Interviewer: What chemical problem does this site pose?

Designer: The target is FliS, a flagellar secretion chaperone from Gammaproteobacteria. Its helices expose hydrophobic side chains among charged and polar ones, so a binder must cover the greasy surface without stranding a charge. All structures and binding effects here are computed, not measured.

Interviewer: The target sequence is: MNGINTYKSVGADSASPHKLIQMLFDTYLVRIDQAITALENQNMNAKGTAISKALAIIGGLEEGLDLEKGGELAENLQSLYRYVRERLLVATDKNDVEELKKARDLIFPIKDAWDQIPAEYHNHQE

The starting minibinder, with 93 residues, is: GESLKEILLNRAENLIDIYDEKLKKKKEEIEEEGGDDDEEEDIERIEKIGDAAKKMIEKLKNVDDDDEETEEIVIEQLLLLIPILFILIAQLN

Take Asp38Ile+Leu80Gln. Binder Asp38, in helix 2, has no steady target contact, while Leu80, in helix 3, lies against the target's Pro17, Ile21 and Gly64. Any predicted binding penalty?

Designer: None; it's a bonus, and both substitutions carry forward. Ile38 makes no steady contact either. Gln80 keeps only Pro17, which binder Gln77 now also touches, and binder Glu76 no longer sits close to the target's Asp66. Easing that repulsion may help, but neither substitution can be credited alone.

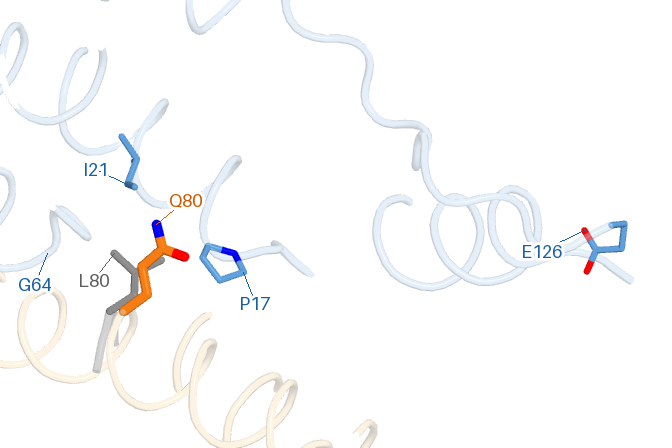
Leu80Gln near target Pro17, Ile21 and Gly64, with the old side chain gray, the new one orange and target residues blue. In every panel, a dashed line is a polar contact in that particular model; the text goes by what most predictions agree on, which may be fewer bonds.

Interviewer: Binder Lys48, in helix 2, rests on the target's Met23. What is the computed verdict on Lys48Arg?

Designer: Detrimental, so Lys48 stays. Arginine keeps the charge but only grazes Met23. Its broad, flat tip may suit this spot less well than lysine's slender chain.

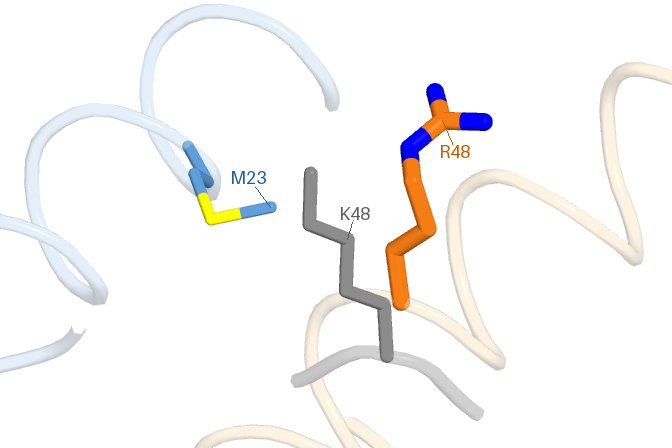
Lys48Arg beside target Met23.

Interviewer: Binder Ala53, also in helix 2, just brushes the target's Leu20. Is Ala53Leu a predicted gain, a loss or neutral?

Designer: A large loss. Leucine does pack against Leu20, but binder Gln77 and Gln80 both lose the target's Pro17. The extra bulk probably pushes the neighboring helix out of place.

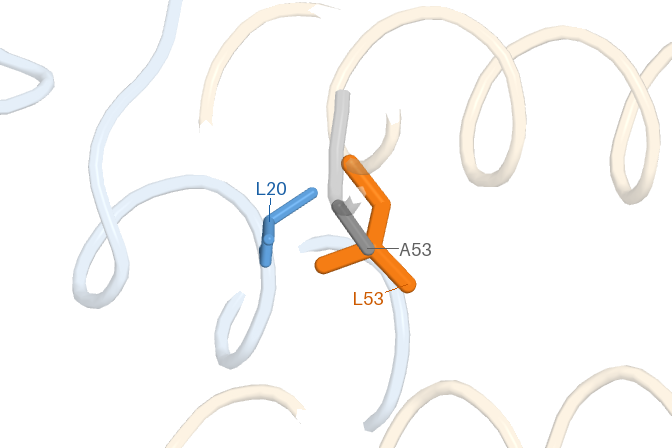
Ala53Leu beside target Leu20.

Interviewer: Binder Gln91, in helix 3, hydrogen-bonds to the target's Arg31, shares backbone hydrogen bonds with its Lys53, and packs against Lys53 and Ile57. Suppose Gln91Leu were introduced. What would happen to binding?

Designer: It would probably weaken sharply, and no reliable bound arrangement emerges. Leucine has no side-chain donor or acceptor, so it likely leaves the amide's polar partners unsatisfied.

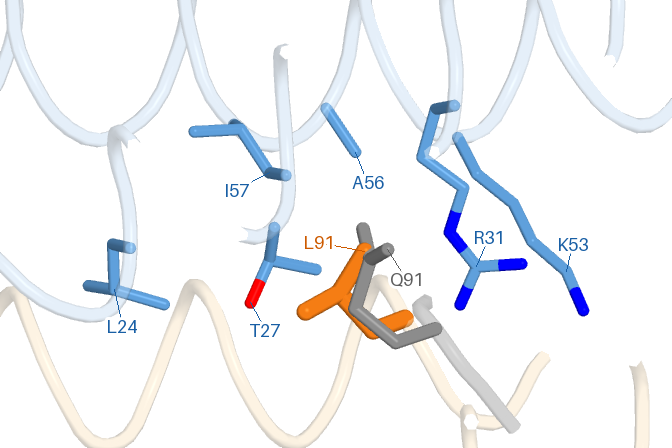
Gln91Leu among target Arg31, Lys53 and Ile57.

Interviewer: Ala53Glu+Gln91Glu changes both the binder alanine grazing target Leu20 and the glutamine bonded to target Arg31 and Lys53. Is it predicted to bind more tightly than the best design so far?

Designer: No; predicted binding is much weaker, and the binder cannot be placed with confidence. Glutamate might seem to suit Arg31, but it cannot donate a hydrogen bond as glutamine does. Glu53 would also bring a charge up to Leu20. Either could be responsible.

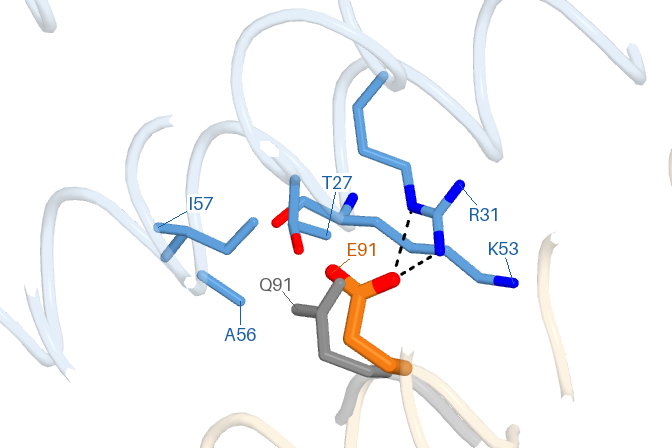
Gln91Glu among target Arg31, Lys53 and Ile57.

Interviewer: Lys48Glu reverses the charge of the binder residue lying on target Met23. Any predicted penalty?

Designer: Yes, a penalty, although glutamate still packs against Met23. Contacts alone don't explain it. Since arginine also falls short, lysine's particular combination of shape and charge may matter.

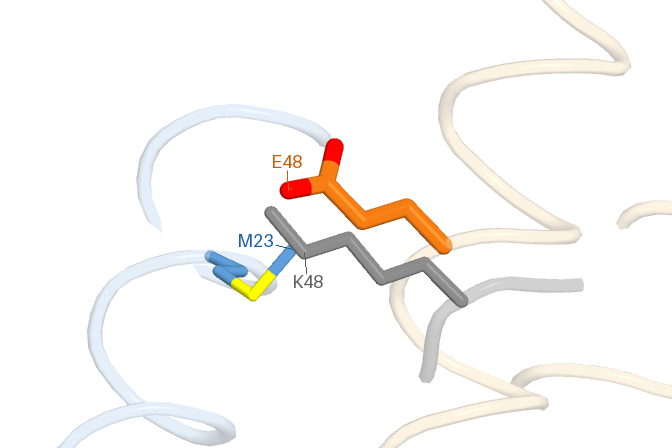
Lys48Glu beside target Met23.

Interviewer: Binder Met56, in helix 2, covers the target's Ala15, Ser16, Pro17 and Leu20. Binder Pro83, in helix 3, meets the target's Gly60 and Glu63. What is the computed verdict on Met56Tyr+Pro83Lys?

Designer: Neutral, and neither is kept. Tyr56 retains those contacts except Leu20, while Lys83 touches only Glu63, without a salt bridge. Both positions may be tolerant, or opposing effects may cancel.

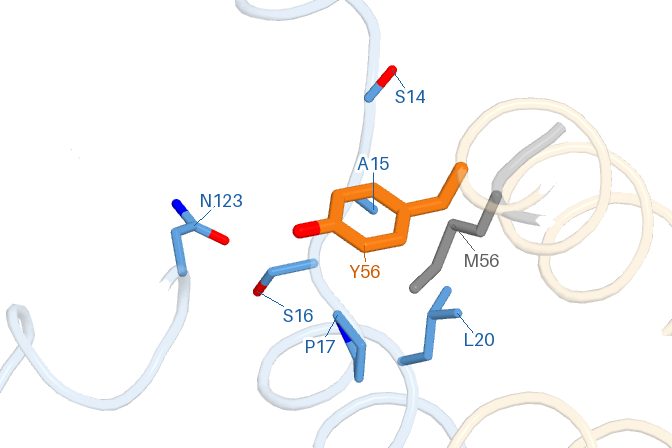
Met56Tyr near target Ala15, Ser16, Pro17 and Leu20.

Interviewer: Binder Ile87, in helix 3, sits against the target's Leu24, Ile57 and Gly60. How do the predictions label Ile87Tyr: gain, loss or neutral?

Designer: A large loss, with no trustworthy model of the complex. This hydrophobic hollow probably fits a compact branched side chain but lacks room for a ring and its hydroxyl.

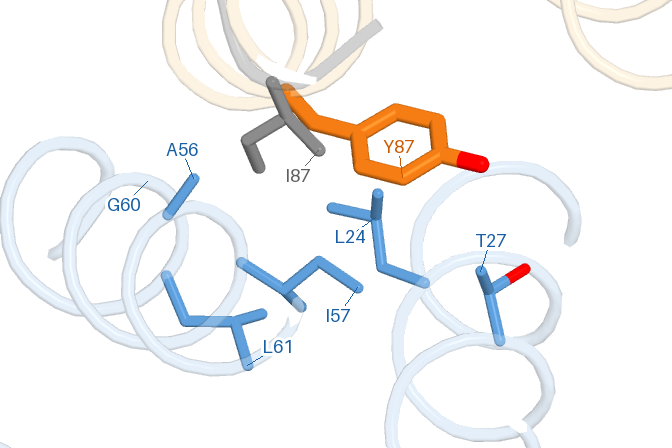
Ile87Tyr among target Leu24, Ile57 and Gly60.

Interviewer: Binder Ala90, late in helix 3, makes only glancing contact with the target's Lys53 and Ala56. What would Ala90Leu do to binding?

Designer: It would probably weaken it. Leucine packs against target Ala56, but binder Asn93 loses its backbone hydrogen bond to target Lys53. The larger side chain may prop the binder's tail away.

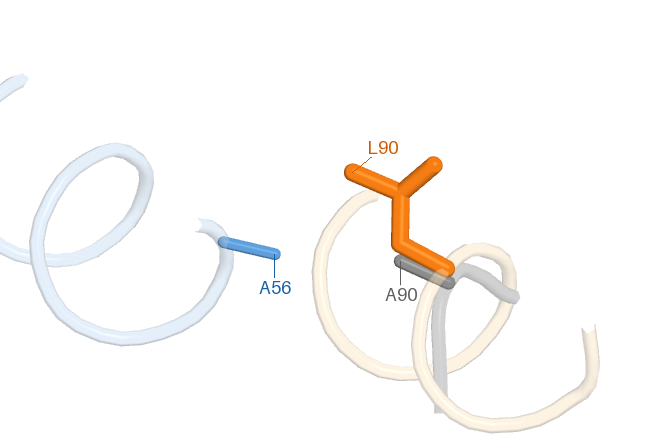
Ala90Leu beside target Ala56.

Interviewer: Binder Ile84, in helix 3, contacts the target's Leu20 and Leu24. Is Ile84Phe expected to bind more tightly than the best design so far?

Designer: No; it is expected to bind far more weakly, and its placement is uncertain. Phenylalanine is hydrophobic too, so the likely trouble is fitting a wide, rigid ring against those leucines.

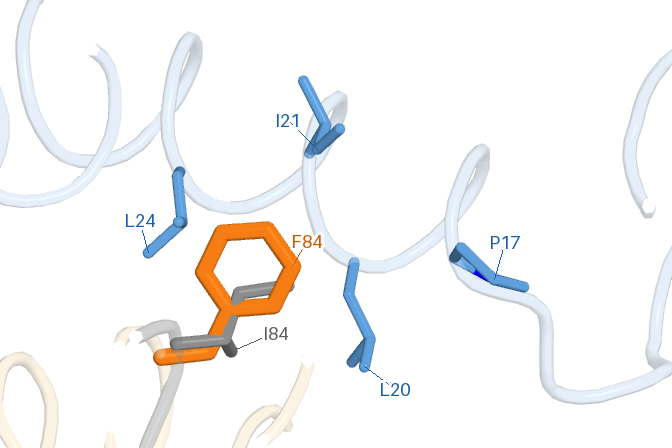
Ile84Phe near target Leu20 and Leu24.

Interviewer: Lys48Arg+Gln77Asn changes the binder lysine on target Met23 and the helix 3 glutamine on target Pro17. Any predicted penalty?

Designer: Yes. Arg48 hardly reaches Met23, and the shorter Asn77 hardly reaches Pro17. Lys48Arg is already unfavorable alone, so the asparagine's share is unclear.

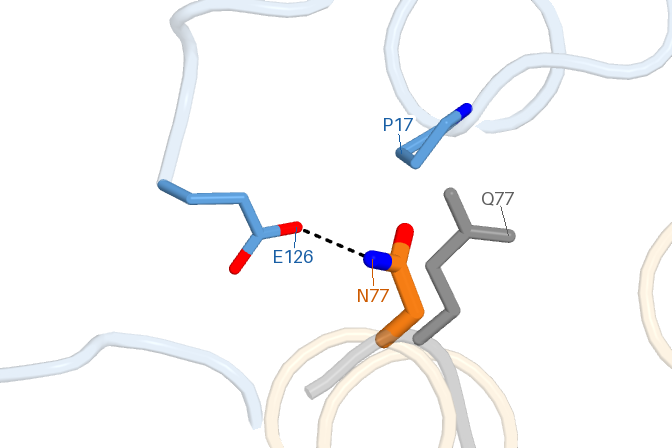
Gln77Asn near target Pro17 and Glu126.

Interviewer: Binder Met56 still spans target Ala15, Ser16, Pro17 and Leu20. What is the computed verdict on Met56Glu?

Designer: Beneficial, and it joins the best design so far. Glu56 gives up Ser16, Pro17 and Leu20, keeps Ala15, and hydrogen-bonds to target Ser14. Binder Ala53 now packs against Leu20, and binder Lys55 against target Asp13 and Ser14. A polar partner seems to suit this loop, and may let the neighbors settle closer.

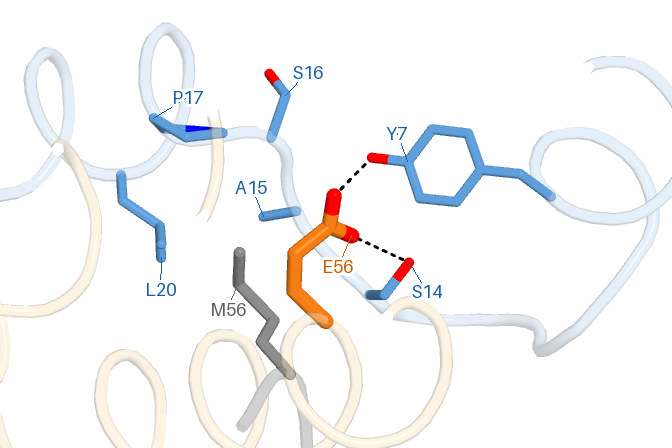
Met56Glu near target Ser14, Ala15, Ser16, Pro17 and Leu20.

Interviewer: In that design, binder Lys59, in helix 2, also hydrogen-bonds to target Ser14, and Gln91 still holds target Arg31 and Lys53. Is Lys59Phe+Gln91Leu a predicted gain, a loss or neutral?

Designer: A large loss, leaving no dependable binding geometry. Both new side chains lack hydrogen-bonding groups. Gln91Leu alone was very damaging in the earlier design, so this says little about Phe59.

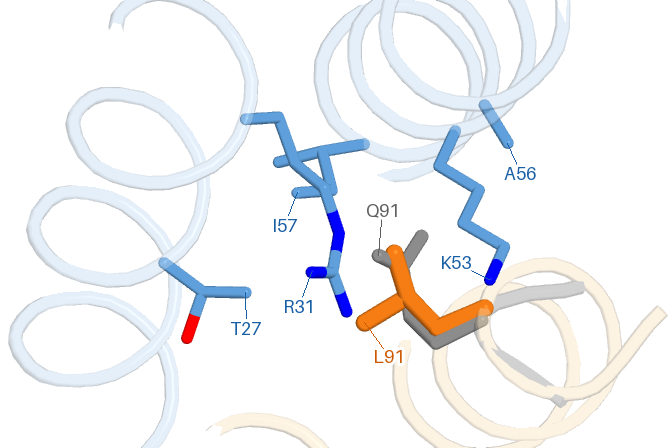
Gln91Leu near target Arg31, Lys53 and Ile57, with the variant laid onto the earlier design's pose.

Interviewer: Binder Leu81, in helix 3, leans on the target's Pro17. Suppose it became alanine. What would Leu81Ala do to binding?

Designer: It would probably weaken it greatly. Alanine has no lasting target contact, binder Lys55 loses target Asp13, and binder Lys59 loses its bond to Ser14. Leucine's bulk may support Pro17 and so keep the adjoining loop aligned.

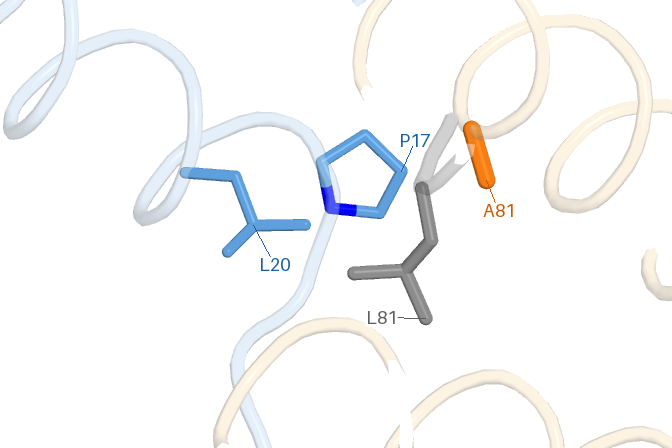
Leu81Ala near target Pro17 and Leu20.

Interviewer: Binder Asp42, in helix 2, forms a salt bridge with the target's Arg31. Is Asp42Asn predicted to bind more tightly than the best design so far?

Designer: No; predicted binding is far weaker. Asn42 lies against target Val30 instead. Binder Glu39 takes over the salt bridge and Ile38 touches target Gln34, but binder Lys26 comes near the like-charged target Lys53. Binder Ala53, Glu56 and Lys59 lose contacts with target Leu20, Ala15 and Ser14, respectively. The charge at position 42 seems to set the alignment of the whole helix.

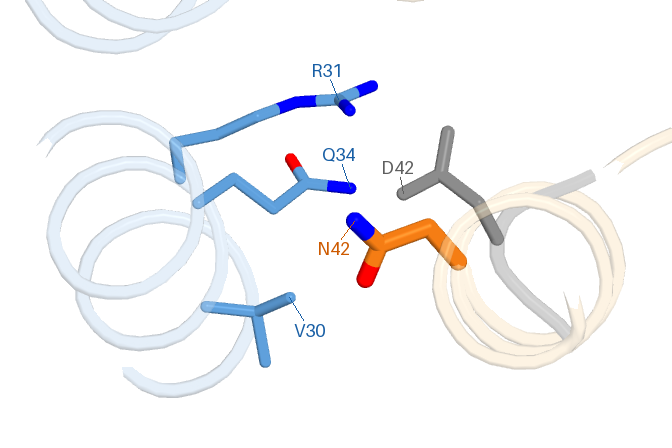
Asp42Asn near target Val30, Arg31 and Gln34.

Interviewer: Binder Ala53 now sits snugly on target Leu20. Any predicted penalty from Ala53Thr?

Designer: Yes, a heavy one. Threonine only skims Leu20, while binder Lys55 and Lys59 lose their contacts with the target's Asp13 and Ser14 loop. Taken with the leucine result, this suggests little room beyond a methyl group.

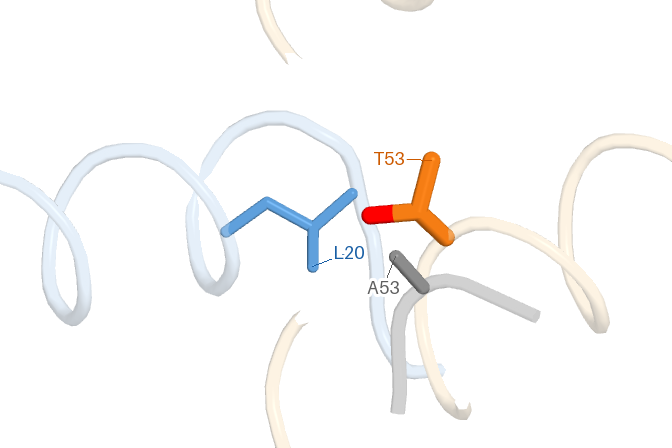
Ala53Thr beside target Leu20.

Interviewer: Which design comes out best overall?

Designer: The one carrying Asp38Ile+Met56Glu+Leu80Gln. It is predicted to bind better than the start, with a confidently modelled interface. Its sequence is: GESLKEILLNRAENLIDIYDEKLKKKKEEIEEEGGDDIEEEDIERIEKIGDAAKKEIEKLKNVDDDDEETEEIVIEQLLQLIPILFILIAQLN

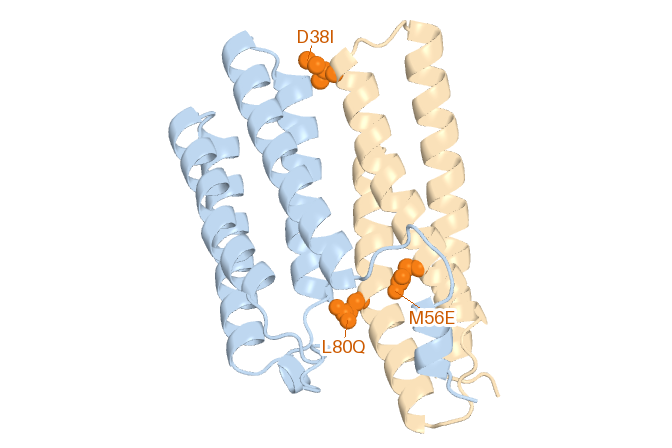
The final complex, with the target pale blue, the binder pale orange and the side chains that differ from the start as orange spheres.

Interviewer: So what does this target want from a binder?

Designer: The predictions favor a closely fitted aliphatic center. Binder Ile84 and Ile87 cover the target's Leu20, Leu24 and Ile57, Leu81 meets its Pro17, and a small Ala53 sits on its Leu20. Around that center, they favor specific polar partners: a negative Asp42 for target Arg31, the Gln91 amide for target Arg31 and Lys53, and Glu56 for target Ser14, which Lys59 also reaches. Lysine is the preferred residue tried at binder position 48, over target Met23.

They argue against aromatic rings at binder positions 84 and 87, enlarging Ala53 or Ala90, trimming Leu81, neutralizing Asp42 or making position 91 hydrophobic. A new local contact tends not to pay when it displaces others along the interface.